The binder covered a largely helical surface of an M1 family aminopeptidase from Micrococcaceae, where aromatic and aliphatic side chains lay among acidic and other polar groups. No binding was measured; all structures and outcomes described here were computational predictions.

Target sequence: MWLNEGWATYVEWLWAEHQGKATVAKQFTETVAELDGKNLWALDISNPGRDNLFAEQVYRRGAATLHALRARIGDAAFFAGAAEWLDRYANSSATTGDFEAVMEEASGQQLDAFFNDWLRKGDRPAMP

Starting binder, 63 residues: SEEEYVDRLTSLLIEVMKKREGPPSKSEQRKAKSMIEFFVELIGQPDIDNALAVFASIFLGPQ

Predicted complex (target, then binder):
Amino acid sequence: MWLNEGWATYVEWLWAEHQGKATVAKQFTETVAELDGKNLWALDISNPGRDNLFAEQVYRRGAATLHALRARIGDAAFFAGAAEWLDRYANSSATTGDFEAVMEEASGQQLDAFFNDWLRKGDRPAMP
Amino acid sequence: SEEEYVDRLTSLLIEVMKKREGPPSKSEQRKAKSMIEFFVELIGQPDIDNALAVFASIFLGPQ
Repeated sequence: MWLNEGWATYVEWLWAEHQGKATVAKQFTETVAELDGKNLWALDISNPGRDNLFAEQVYRRGAATLHALRARIGDAAFFAGAAEWLDRYANSSATTGDFEAVMEEASGQQLDAFFNDWLRKGDRPAMP
Repeated sequence: SEEEYVDRLTSLLIEVMKKREGPPSKSEQRKAKSMIEFFVELIGQPDIDNALAVFASIFLGPQ
């Protein structure tokens, strides 16, 4: 859920930057500020309840998570992992854990703590 | 080929848009194709149905 909508949102950010409009960095910063101001880090977006299934804040937090991941593992690993994810799993019943595995594979890094912090922990994650 | 992938994904997206919200404008069609070209430059050519799901969310909102 957060992945499909987060990816859609993140592609929009990348496109806006490509057009010379708002940068991805600015949209990330604004999203973080909104989440801070609304105290929305507490929500577990990896498995949100029905009431939060379509919340725009879940979509933007998903996009922010993807951008933070890109900063963590680098562009080459991030986009290669994204391509592999989309090739394998995007329309399937794949879990957040399946995405984590693909990105660990692509980057050669352990990402358990990163994803816990950005999706589930309930506190503001460390910013990249 | 990349051109064939882009053209096919663009056509599929336009058909989904027609079915759900009515025919997209020529401006919307050009935007869709340009975004897809940019996506392919970044990601390559993943499974077309999965890529379609991403672009359907962009242009039509959450599914």

At the outset, the binder's second helix lay against target Leu14, Trp15, His18, Phe79, Ala83 and Leu86. The following loop and third helix reached target Asp87, Asn91, Ala8, Val11 and Glu12. Each variant was built from the working design, the best sequence up to that point, and compared with it. Edited residues always belonged to the binder, and the residues they touched to the target.

## Variant 1: positions 38 and 55

This variant carried threonine in place of Phe38, which had packed against target Leu14, Trp15 and His18, and leucine in place of Phe55, which had no consistent partner. In silico, affinity declined sharply relative to the working design. No reliable binding arrangement emerged. Threonine may have been too short and polar for that patch, although the two edits could not be separated.

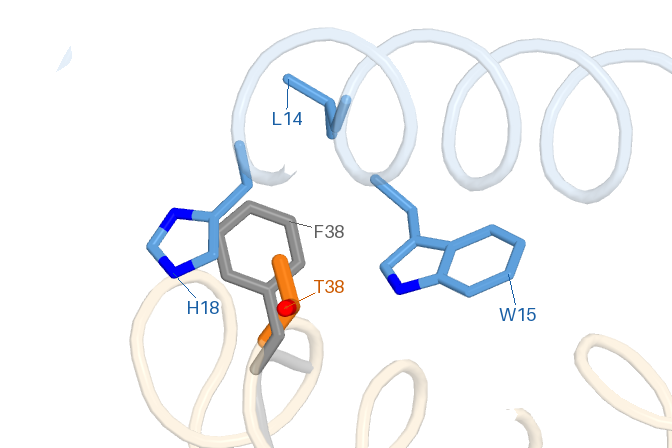
Threonine in place of Phe38 near target Leu14, Trp15 and His18, with the old side chain gray, the new one orange and target residues blue. In every panel, a dashed line is a polar contact in that particular model; the discussion ignores those that don't recur across predictions.

## Variant 2: position 53

Tyrosine was put in place of Ala53, which had only grazed target Asn91. The variant was predicted to be by far the weaker binder. Its position on the target was uncertain, possibly because a large ring could not fit where a methyl group had been.

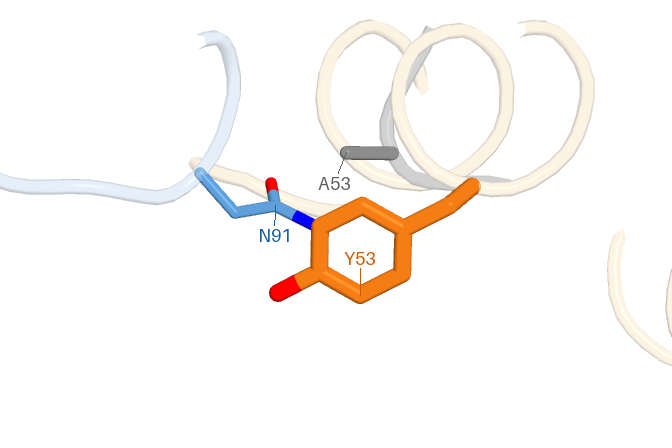
Tyrosine in place of Ala53 near target Asn91, overlaid on the working design's pose.

## Variant 3: positions 42 and 46

The edits were phenylalanine in place of Leu42, which had rested on target Phe79, and alanine in place of Pro46, which had rested on Leu86. Under this pair, predicted affinity moved steeply downward. The complex could not be modelled with confidence. Crowding at 42 or reduced packing at 46 might have been responsible.

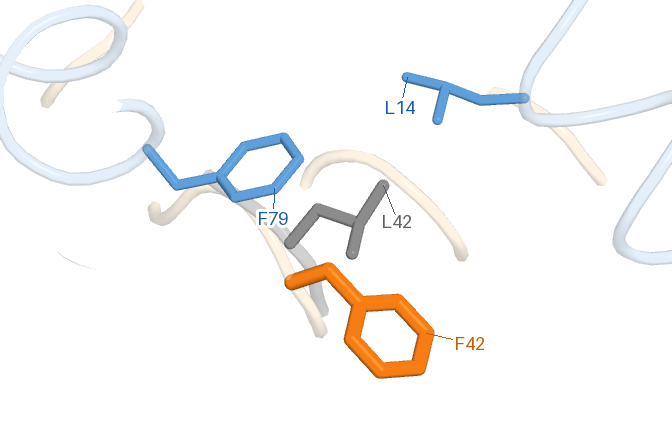
Phenylalanine in place of Leu42 near target Leu14 and Phe79, overlaid on the working design's pose.

## Variant 4: position 38

Glycine in place of Phe38 removed the ring that had met target Leu14, Trp15 and His18. The prediction, in short, was much worse binding. Gly38 kept no stable contact, and new packing by binder Lys31, Met35 and Ile43 did not compensate. The patch apparently needed a substantial side chain, and glycine may also have loosened the helix.

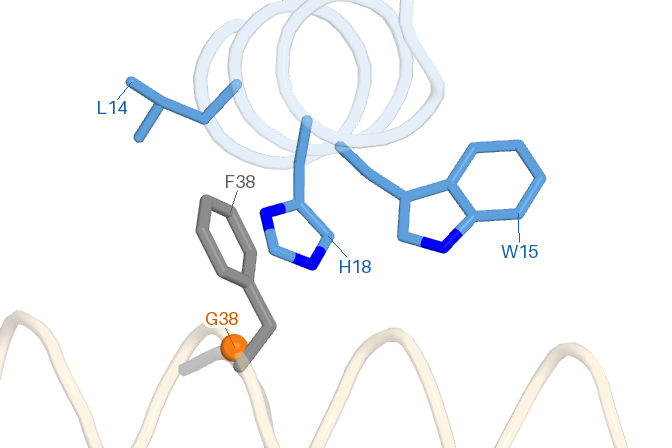
Glycine in place of Phe38 near target Leu14, Trp15 and His18.

## Variant 5: position 58

Aspartate was introduced in place of Ile58, which had packed against target Ala8, Val11 and Glu12. Once it was in the sequence, expected affinity was far lower. No dependable pose was found. A carboxylate was probably ill suited to covering two nonpolar side chains next to an acidic one.

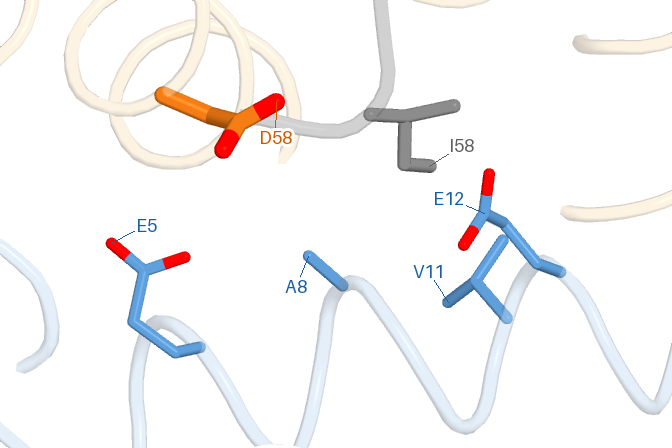
Aspartate in place of Ile58 near target Glu5, Ala8, Val11 and Glu12, overlaid on the working design's pose.

## Variant 6: positions 47 and 49

Glutamate stood in place of both Asp47 and Asp49. The former had packed against target Asp87 and shared a backbone hydrogen bond with it; the latter had made a backbone hydrogen bond with Asn91. Computed affinity fell far below that of the working design, and the binder's placement became unreliable. Charge was conserved, pointing to side-chain length or local conformation.

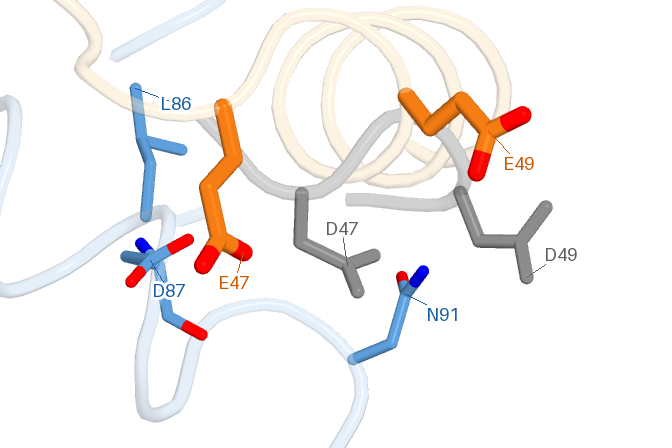
Glutamates in place of Asp47 and Asp49 near target Leu86, Asp87 and Asn91, overlaid on the working design's pose.

## Variant 7: position 49

Glutamate in place of Asp49, the backbone hydrogen-bonding partner of target Asn91, was next tested alone. This variant was modelled as much the weaker binder, with no trustworthy pose. The edit could therefore account for the previous result by itself. A backbone contact did not explain such sensitivity, but aspartate often stabilizes the start of a helix and may have done so here.

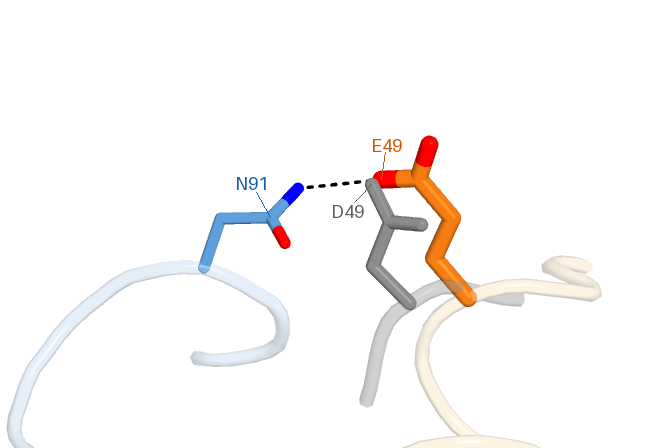
Glutamate in place of Asp49 near target Asn91.

## Variant 8: positions 38 and 62

Tyrosine was used in place of both Phe38, which had contacted target Leu14, Trp15 and His18, and Pro62, which had contacted Glu5 and Tyr59. Under these edits, predicted affinity hardly moved, and the working design was retained. Tyr38 preserved the old packing. Tyr62 kept its partners, added target Ala8 and hydrogen-bonded to Thr9 and Glu12. The extra bonds perhaps only repaid the cost of displacing water.

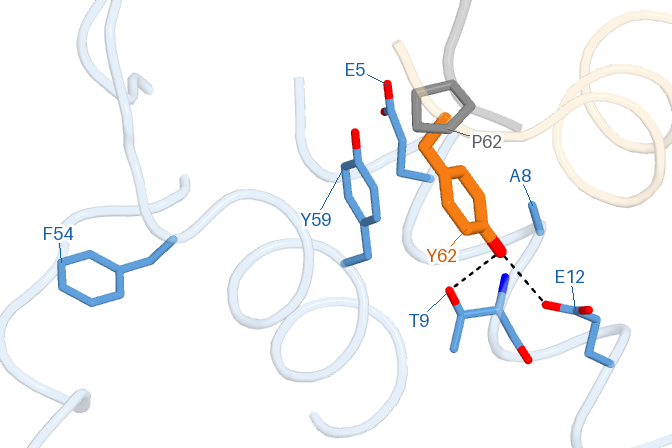
Tyrosine in place of Pro62 near target Glu5, Ala8, Thr9, Glu12, Phe54 and Tyr59.

## Variant 9: positions 42 and 54

This variant had arginine in place of Leu42, which had lain on target Phe79, and phenylalanine in place of Val54, which had lightly brushed Ala8, Val11 and Leu86. The forecast was worse binding. Arg42 still met Phe79, and the new ring packed against target Trp7, Val11 and Leu86. However, binder Asn50, Ile58 and Pro62 each lost some packing, suggesting that the ring had displaced the third helix. Arginine's share remained unknown.

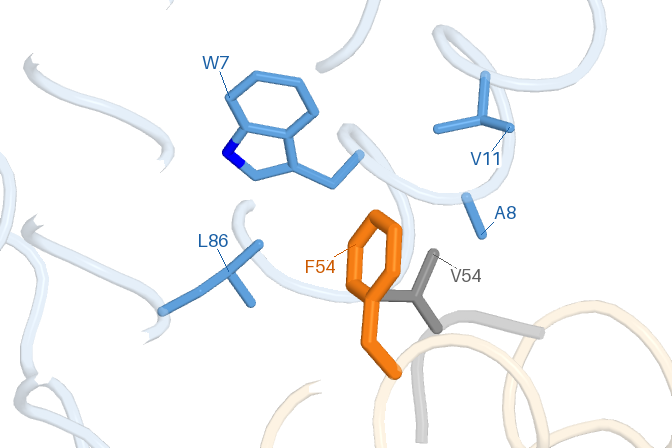
Phenylalanine in place of Val54 near target Trp7, Ala8, Val11 and Leu86.

## Variant 10: position 46

Valine was put in place of Pro46, a loop residue that had touched target Leu86. With this edit, expected affinity was higher, and the variant became the working design. Val46 reached target Ala83 and Asp87 as well as Leu86, while binder Ile43 gained Leu86 and Val54 settled on Ala8. The branched side chain probably covered this surface more fully than proline had.

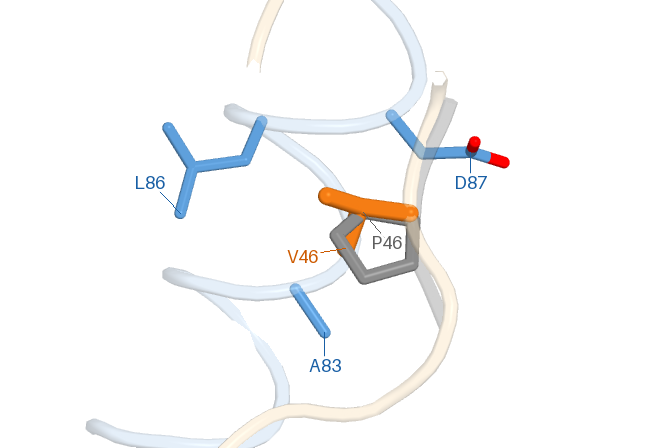
Valine in place of Pro46 near target Ala83, Leu86 and Asp87.

## Variant 11: positions 39 and 47

The edits were tryptophan in place of Phe39, then packed against target Val11 and Leu86, and threonine in place of Asp47, the packing and backbone hydrogen-bonding partner of Asp87. In silico, affinity dropped steeply from that of the working design. No convincing complex formed. The indole may have been too large, or threonine may have reshaped the loop.

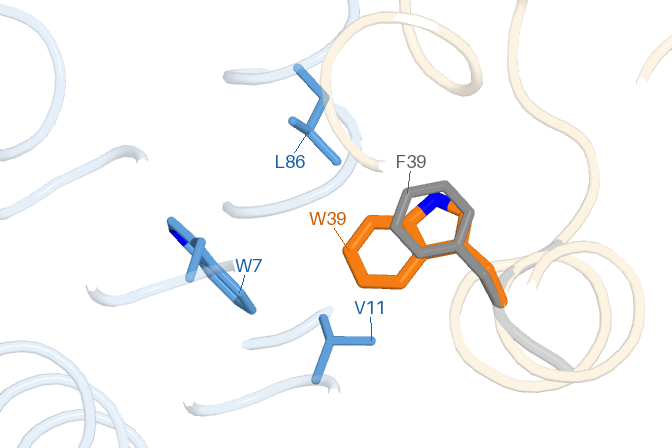
Tryptophan in place of Phe39 near target Trp7, Val11 and Leu86.

## Variant 12: positions 38 and 53

Leucine went in place of Phe38, which had covered target Leu14, Trp15 and His18, and serine in place of Ala53, which by then lacked a regular partner. The variant was predicted to be the stronger binder, and both edits were carried forward. Leu38 held the same patch, and Ser53 hydrogen-bonded to target Asn4. Binder Lys31, Leu42 and Ile43 gained packing on Trp15, Leu14 and Phe79, respectively. Closer seating of the helix, the new bond, or both could have helped.

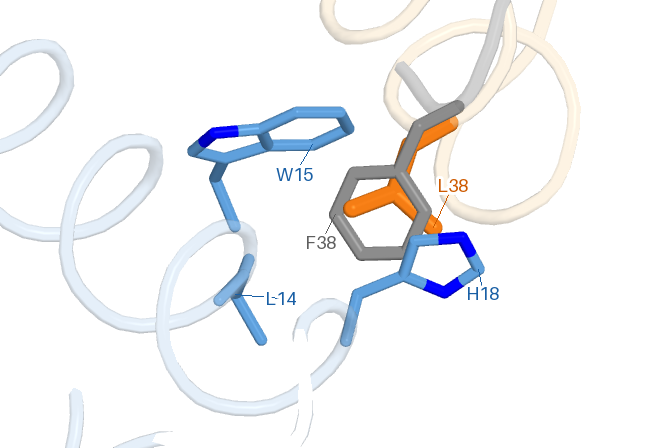
Leucine in place of Phe38 near target Leu14, Trp15 and His18.

## Variant 13: position 55

Aspartate was introduced in place of Phe55, which now packed against target Val11. Under this edit, computed affinity moved sharply downward, and the pose was no longer well defined. The lost contact seemed too modest to explain this, so the ring may also have supported the binder's own core.

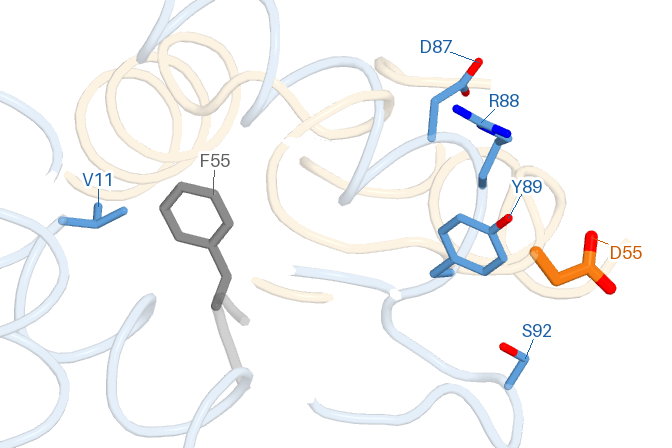
Aspartate in place of Phe55 near target Val11, Asp87, Arg88, Tyr89 and Ser92, overlaid on the working design's pose.

## Variant 14: positions 46 and 54

Proline returned in place of Val46, which had touched target Ala83, Leu86 and Asp87, together with phenylalanine in place of Val54, which had touched Trp7 and Ala8. In brief, much worse binding was predicted. Pro46 missed Ala83. The new ring met target Trp7, Val11, Trp85 and Leu86, but binder Ile43 lost Phe79 and Leu86. Giving up the favorable valine at 46 probably contributed, and the ring may again have been too bulky.

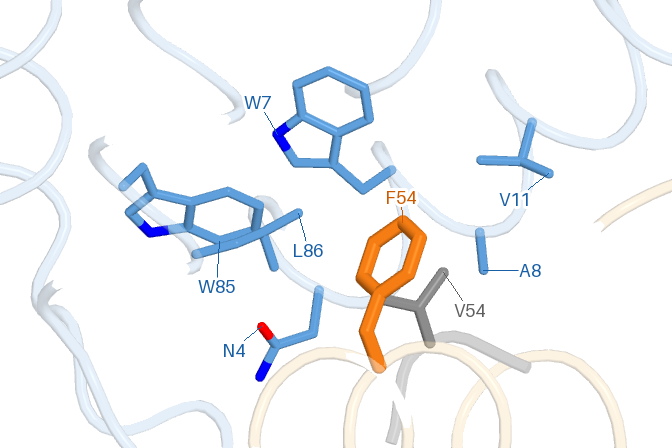
Phenylalanine in place of Val54 near target Asn4, Trp7, Ala8, Val11, Trp85 and Leu86.

## Variant 15: positions 42 and 54

This variant carried lysine in place of Leu42, which had contacted target Leu14 and Phe79, and isoleucine in place of Val54, which had contacted Trp7 and Ala8. Once both were present, expected affinity was higher, and this became the working design. Lys42 retained only Phe79, presumably through its hydrocarbon stem. Ile54 kept its partners and added target Leu86, while binder Asn50 gained a hydrogen bond to the Tyr89 backbone. Isoleucine plausibly filled space without phenylalanine's crowding, though neither edit was tested alone.

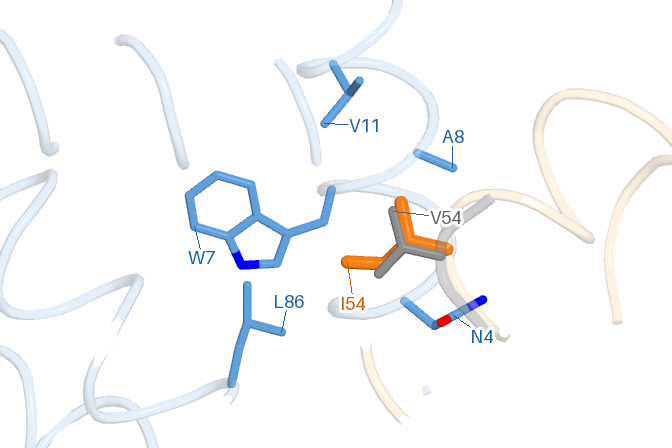
Isoleucine in place of Val54 near target Asn4, Trp7, Ala8, Val11 and Leu86.

## Variant 16: positions 50 and 62

Valine stood in place of Asn50, which had packed on target Leu86 and hydrogen-bonded to the Leu86 and Tyr89 backbones, and lysine in place of Pro62, which had touched target Phe54. Modelled affinity declined relative to the working design. Val50 packed on Leu86 and Ala90 without those bonds. Lys62 lay against target Glu5, Ala8, Thr9 and Tyr59 and formed a salt bridge with Glu12, while binder Met35, Asp47 and Ile54 lost some packing. The missing hydrogen bonds may have outweighed the salt bridge.

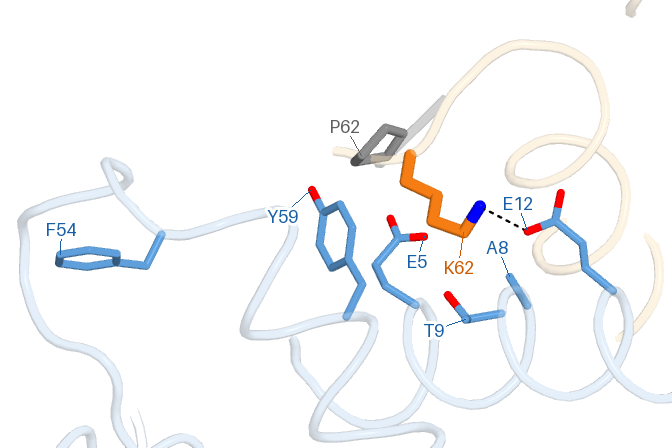
Lysine in place of Pro62 near target Glu5, Ala8, Thr9, Glu12, Phe54 and Tyr59.

## The final design and the target's preferences

Variant 15 was the best overall, combining Leu38, Lys42, Val46, Ser53 and Ile54. Its interface was modelled with confidence, and its predicted binding far exceeded that of the starting binder.

Final sequence: SEEEYVDRLTSLLIEVMKKREGPPSKSEQRKAKSMIELFVEKIGQVDIDNALSIFASIFLGPQ

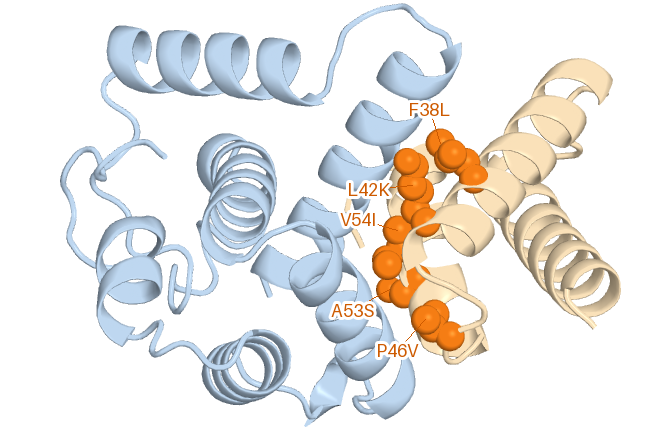
The final complex, with the target pale blue, the binder pale orange and side chains differing from the start as orange spheres.

The predictions favored close-fitting nonpolar side chains at the center of the interface. Binder position 38 needed leucine or an aromatic ring against target Leu14, Trp15 and His18. Valine suited position 46 beside target Ala83 and Leu86, and isoleucine suited 54 over Trp7 and Ala8, and 58 over Ala8, Val11 and Glu12. Binder Phe39, Ile43 and Phe55 completed this surface, while lysine was acceptable at 42 against target Phe79.

Around that center, the models favored compact polar residues: binder Asn50 bonding to the target backbone, Ser53 reaching target Asn4 and Asn91, and the original Asp47 and Asp49. Extra contacts at position 62 brought no net predicted gain in the pairs tested. The predictions argued against glycine at 38, aspartate at 55 or 58, glutamate at 49 and tyrosine at 53. On the less certain evidence of paired edits, they also disfavored threonine at 38, valine at 50 and larger rings at 39, 42 and 54.